Target, a bacterial DUF3124 domain-containing protein: MKKNLTIIASLVFILSCSIFDNKEDRPGKIPIQELMAAPDTLYIDSQPFVLRTYMWRDFQPISPPDGKPLIAIFWVYSADSTKIPESLTANAAWIINENKIWDTYLTGEEPPPSQQQPYQLYEVARNGPKWGPGIEVDVVLQLQSNTDGNKHLIRASTQFIGRTD

Starting minibinder, 64 residues: QPKKYSPEEVRREYQRHAAASGGPFSPEELGIMLADLKAKFPDYSPFELFDLLQQFQREEAARR

A model of the two together, with the target as the first chain:
């Protein structure tokens, strides 16, 4: 998407106009009931996917006294170890803390080489709320196919927010 | 049917990575650790490893 265009589409240069200045800092609202209804095993074209997370708050001595914001790592794993179609991406996340929701686009941060495996998607969300540490939350990710645009939700329940010092 | 490697062996390798990090895992360090654990403990499914990592986080939190 780099460039510039679109309501209008797509590429840009210099423009004094943003390309398509996206006023949306956040994914669209999804009711919490719909988020919580998302399956923990998602099937797309009979291929099963599951979601796992690793999340923490950083309280090293150089961090602020109340710790750094939440960082979350997400894996969408092909549960039968088959290759994930290159057309699928994970592009948005909702982390649910009781009745509070942190929603964010996933930035498409390049995975480290060790995580570039054909049977998983790897994503990172940074600058989350200062929740926890030491609490459990539910996590929902959106997968989207770039061939048909279809969106799918997948959930991981009872995920822990840890602490590092 | 029994695991070739115990959860305690997995914990020991997790702790080795945590000590080498010297602090919080960066996303890169965590990815390297997970790849290492998958390679060293092939009798653990990815889901079992992810669940163990969260268990270790919970245990660390309980010690505070």
């Amino acid at each position: 998407m780099k460039k510039n265009l679109t309501i209008i589409a797509s590429l840009v240069f210099i423009l004094s106009c943003s390309i398509f200045d996206n006023k949306e800092d956040r994914p669209g609202k999804i009711p919490i009931q719909e988020l919580m209804a998302a399956p923990d095993t998602l099937y797309i074209d009979s291929q099963p996917f599951v979601l796992r997370t690793y999340m923490w708050r950083d309280f090293q001595p150089i961090s602020p006294p109340d710790g750094k914001p939440l960082i979350a790592i997400f894996w969408v794993y092909s549960a039968d170890s088959t290759k994930i179609p290159e057309s699928l991406t994970a592009n948005a996340a909702w982390i649910i803390n009781e009745n509070k929701i942190w929603d964010t686009y996933l930035t498409g941060e390049e995975p480290p080489p060790s995580q570039q495996q054909p049977y998983q998607l790897y994503e990172v969300a940074r600058n989350g709320p200062k929740w926890g540490p030491g609490i459990e939350v539910d996590v929902v990710l959106q997968l989207q196919s770039n061939t048909d645009g279809n969106k799918h939700l997948i959930r991981a329940s009872t995920q822990f927010i840890g602490r590092t010092d | 049917q029994p695991k070739k490697y115990s959860p305690e062996e997995v914990r020991r390798e997790y702790q080795r990575h945590a000590a080498a990090s010297g602090g919080p895992f960066s996303p890169e360090e965590l990815g390297i650790m997970l790849a290492d654990l998958k390679a060293k403990f092939p009798d653990y499914s990815p889901f079992e490893l992810f669940d163990l990592l969260q268990q270790f986080q919970r245990e660390e939190a309980a010690r505070r």

The site lay mainly on target strands bearing Arg52, Tyr54, Trp75, Tyr77 and Phe160, with Gln60, Gln115 and Asp165 nearby. The binder met it chiefly through its second and third helices. All structures and binding outcomes described here came from computation rather than experiment.

With glycine 31 to glutamate, the binder was predicted to bind less avidly than the parent sequence. Gly31, in helix 2, had made a backbone hydrogen bond to target Gln115. Glutamate lay against Pro112 and Gln115 without that bond, and binder Glu28 lost touch with Pro112. A side chain here probably hindered the close approach of the helix.

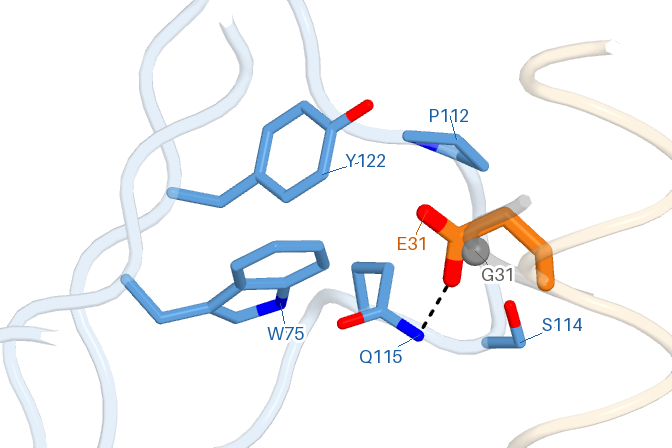
Glycine 31 to glutamate beside target Pro112 and Gln115, with the old residue gray, the new one orange and target residues blue. In every panel, a dashed line is a polar contact in that particular model; the description keeps to bonds found in a majority of the models.

The design carrying arginine 64 to glutamine came out level with the parent sequence in the calculations. The C-terminal arginine had formed a salt bridge with target Asp165 but lay against the like-charged Arg163. Glutamine only grazed Arg163, so attraction and repulsion may have been removed together.

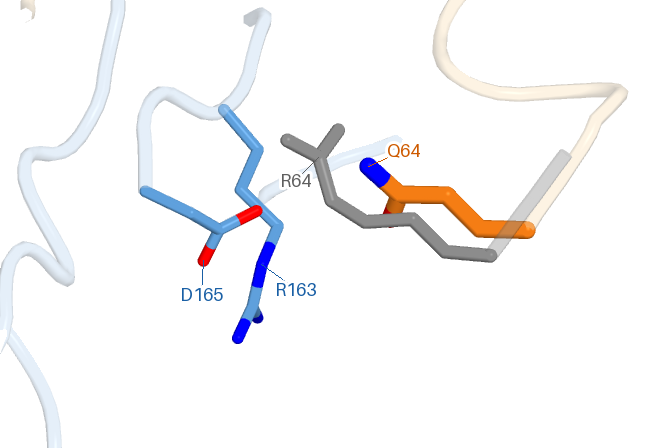
Arginine 64 to glutamine, with target Arg163 and Asp165.

Our calculations indicated that leucine 30 to lysine, together with glutamine 54 to arginine, strongly disfavored complex formation. Leu30, in helix 2, had covered target Tyr54, Ile73 and Trp75. Gln54, in helix 3, had hydrogen-bonded to target Gln159 and the backbone of Thr53 and Phe160. The variant could not be placed reliably. Burying a charge or disrupting those bonds could each have been responsible.

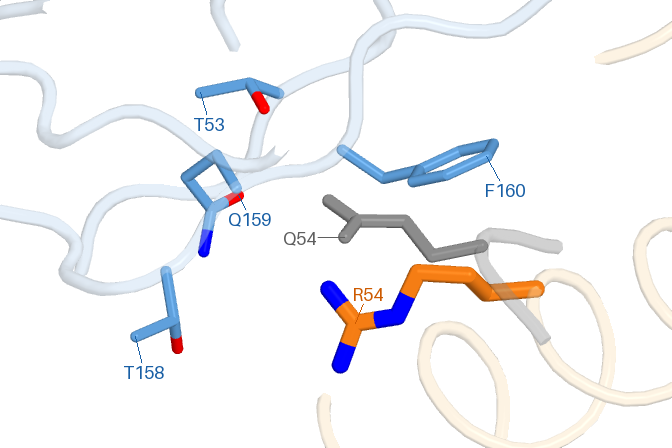
Glutamine 54 to arginine, with target Thr53, Gln159 and Phe160.

Swapping arginine 64 to valine left the predicted hold on the target about as it was. Valine made no lasting contact, again suggesting that the arginine's dealings with target Arg163 and Asp165 brought little net benefit.

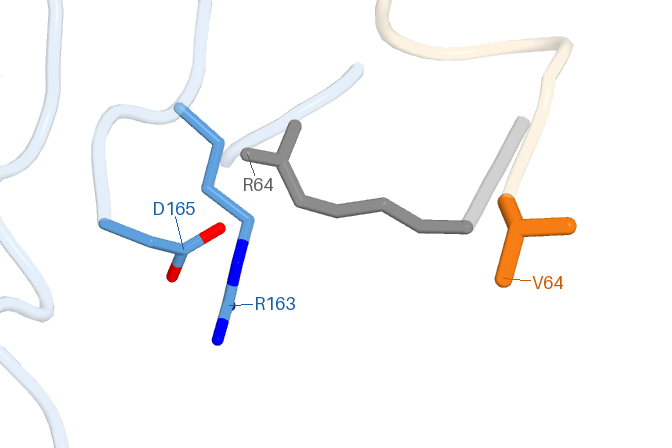
Arginine 64 to valine, with target Arg163 and Asp165.

With proline 46 to glutamine, the binder was expected to bind more avidly, and this design became the parent sequence. Both residues rested against target Tyr77 from the start of helix 3, so the contacts did not explain the gain.

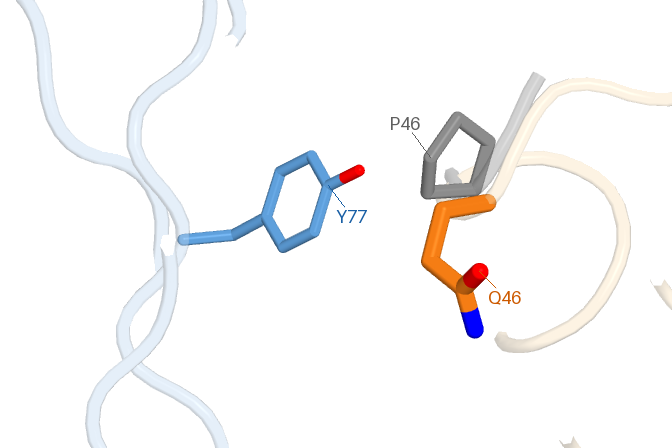
Proline 46 to glutamine, with target Tyr77.

The design combining proline 24 to lysine and arginine 64 to tryptophan was computed to be level with the parent sequence. Pro24, in the loop before helix 2, had touched target Asp58, Gln60 and Thr164, whereas lysine kept only Gln60. Tryptophan gave up the salt bridge and spread over target Pro133, Gly134, Gly162 and Arg163. The swaps may have been individually neutral or may have cancelled.

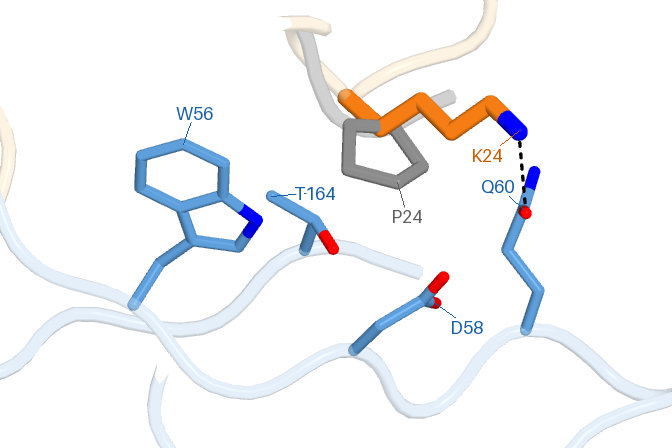
Proline 24 to lysine, with target Asp58, Gln60 and Thr164.

Modelling indicated that glutamine 54 to glutamate strongly disfavored complex formation. Glutamate kept the hydrogen bond to the backbone of target Phe160 but lost those to Thr53 and Gln159. An amide both donates and accepts hydrogen bonds, whereas a carboxylate only accepts them and is costly to bury, which probably outweighed the similarity in shape.

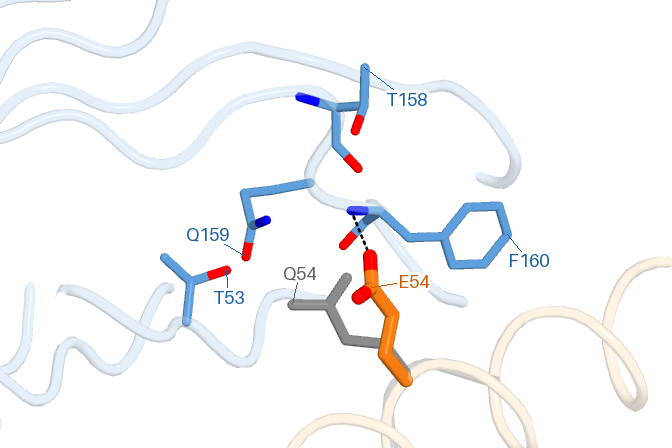
Glutamine 54 to glutamate, with target Thr53, Gln159 and Phe160.

Changing alanine 61 to isoleucine left the modelled hold much looser. Ala61, late in helix 3, had touched target Phe160, and isoleucine additionally reached Pro133, Gly134, Gly162 and Arg163. The wider contact did not account for the loss, although the branched side chain may have crowded a space suited to a methyl group.

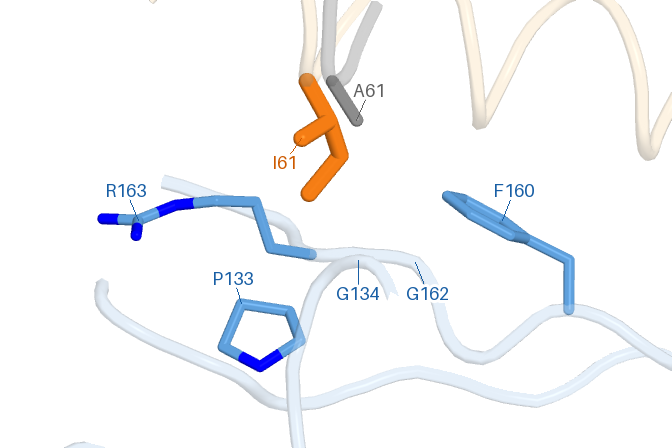
Alanine 61 to isoleucine, with target Pro133, Gly134, Phe160, Gly162 and Arg163.

With leucine 34 to alanine and glutamine 57 to glutamate, the binder was predicted to bind far less avidly. Leu34, in helix 2, had rested on target Trp75. Gln57, in helix 3, had lain against target Tyr54, Phe160 and Gly162 and hydrogen-bonded to the Met55 backbone. No dependable binding arrangement emerged. Lost nonpolar cover and a charge among aromatic rings were both plausible causes, and could not be separated.

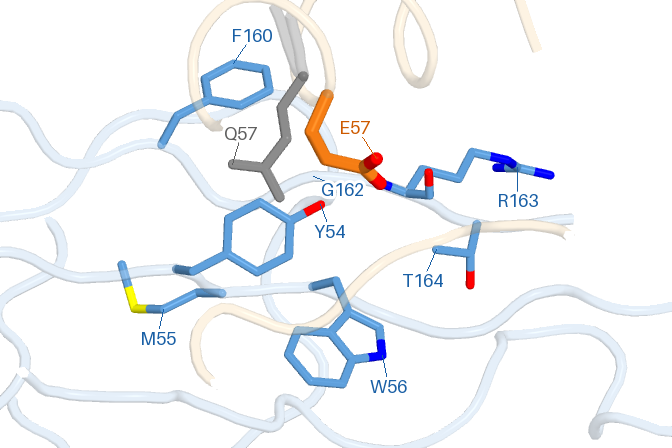
Glutamine 57 to glutamate, overlaid on the parent sequence's pose, with target Tyr54, Met55, Phe160 and Gly162.

The design carrying phenylalanine 47 to aspartate came out ahead in the calculations and became the parent sequence. Phe47, early in helix 3, had lain against target Val50, Tyr77 and Ala79. Aspartate formed a salt bridge with Arg52 and a hydrogen bond to Tyr77. Binder Gln46 also gained a hydrogen bond to target Gln120, and binder Phe50 reached Tyr77. Charge pairing apparently served this spot better than nonpolar bulk.

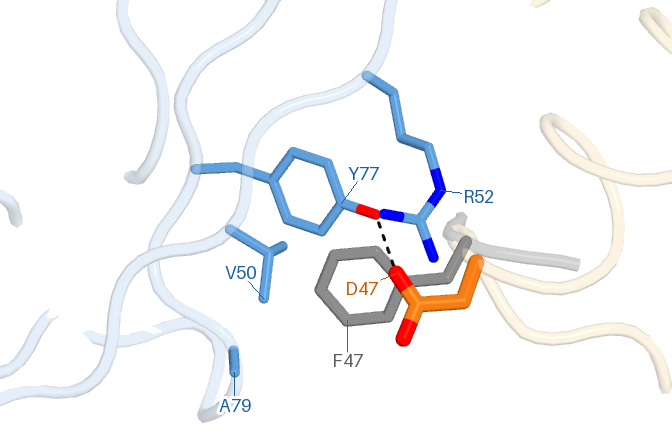
Phenylalanine 47 to aspartate, with target Val50, Arg52, Tyr77 and Ala79.

Our calculations indicated that proline 24 to glycine, with arginine 64 to glutamine, favored complex formation, and both swaps entered the parent sequence. Glycine gave up most of the proline's contact, but binder Gly22 gained a backbone hydrogen bond to target Gln60, and binder Pro27 met target Trp56. Gln64 now hydrogen-bonded to target Arg163 and Asp165 without charge repulsion. Because that swap alone had been neutral earlier, a more flexible loop may have contributed, but the glycine was never tried separately.

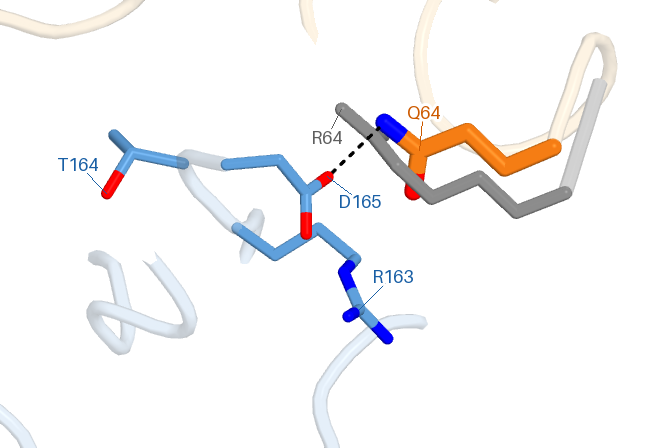
Arginine 64 to glutamine, with target Arg163, Thr164 and Asp165.

Swapping glutamine 57 to leucine left the predicted hold essentially unchanged, and glutamine was retained. Leucine still lay against target Tyr54 and Phe160 but could not bond to the Met55 backbone. Covering the rings with an uncharged side chain seemed sufficient.

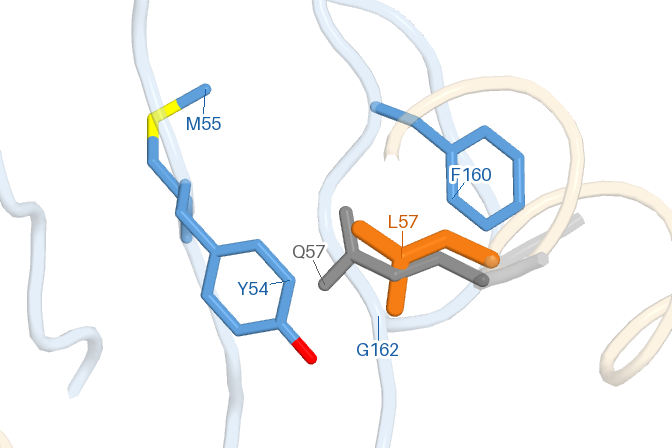
Glutamine 57 to leucine, with target Tyr54, Met55 and Phe160.

With glutamine 54 to tyrosine, the binder was expected to bind less avidly. Tyrosine traded the backbone bonds at target Thr53 and Phe160 for hydrogen bonds to Glu136 and the Thr158 backbone. Binder Arg58 lost its own bond to Thr158, and the Gly22 and Leu53 contacts also lapsed. The ring probably displaced its neighbors without replacing the amide's role.

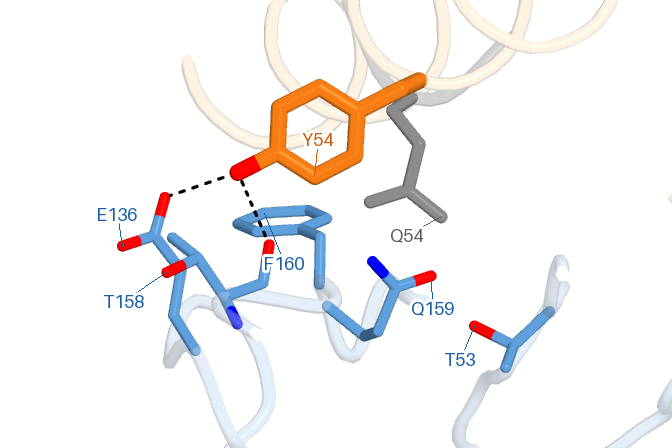
Glutamine 54 to tyrosine, with target Thr53, Glu136, Thr158, Gln159 and Phe160.

The design carrying serine 21 to valine was computed to be level with the parent sequence. Neither residue, in helix 1, made sustained contact with the target, consistent with a position outside the interface.

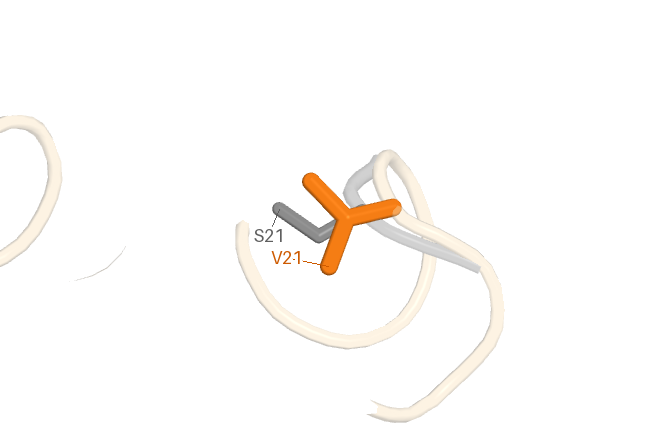
Serine 21 to valine, with no target residue near enough to be drawn.

Modelling indicated that aspartate 47 to histidine disfavored complex formation. Histidine hydrogen-bonded to target Arg52 and Tyr77, but the salt bridge was gone. As with phenylalanine, the comparison suggested that aspartate's advantage lay in its negative charge.

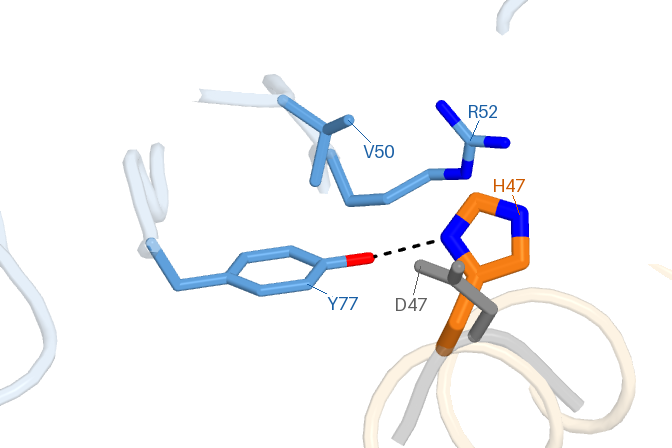
Aspartate 47 to histidine, with target Val50, Arg52 and Tyr77.

Changing glutamine 54 to threonine left the predicted hold looser. Threonine made no persistent target contact, probably being too short to reach the backbone of Thr53 and Phe160. A new hydrogen bond from binder Lys38 to target Tyr119 did not compensate.

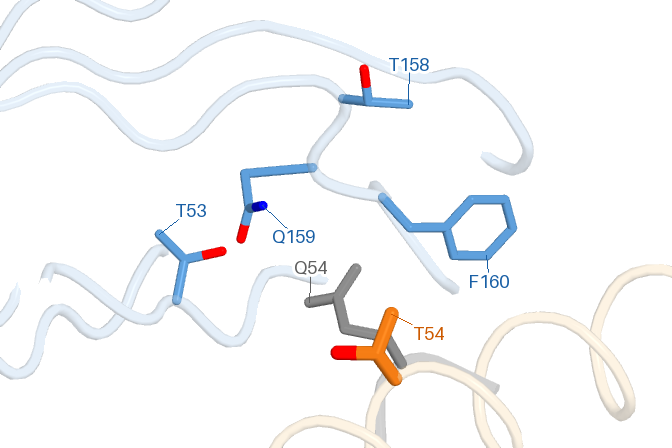
Glutamine 54 to threonine, with target Thr53, Gln159 and Phe160.

The best design overall carried proline 24 to glycine, proline 46 to glutamine, phenylalanine 47 to aspartate and arginine 64 to glutamine. It was predicted to bind far better than the starting binder, through a confidently modelled interface.

Final sequence: QPKKYSPEEVRREYQRHAAASGGGFSPEELGIMLADLKAKFPDYSQDELFDLLQQFQREEAARQ

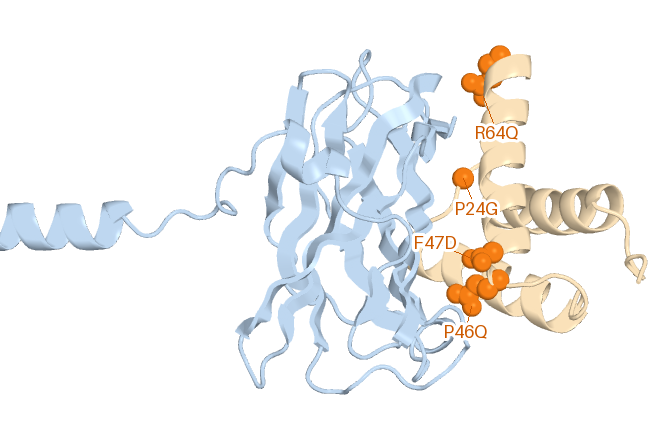
The whole final complex, with the target pale blue, the binder pale orange and side chains differing from the start as orange spheres.

Taken together, the predictions favored a binder with glutamine at 54, bonding to the backbone of target Thr53 and Phe160, and aspartate at 47, paired with target Arg52 and Tyr77. Glutamine was preferred to proline at 46, and either glutamine or leucine served at 57 against target Tyr54 and Phe160. Binder Leu30, Leu34 and Phe50 covered the aromatic surface around target Trp75, while binder Asp51 and Arg58 paired with target Arg52 and Glu136, although none of these was varied alone. Glycine at 24 with glutamine at 64 was favored as a pair, and positions 21 and 64 otherwise appeared tolerant.

The predictions argued against enlarging binder Gly31 or Ala61, replacing Gln54 with a charged, bulkier or shorter residue, or removing the charge at 47. Less certainly, because the evidence came from paired swaps, they also argued against charges at 30 or 57 and against shortening Leu34.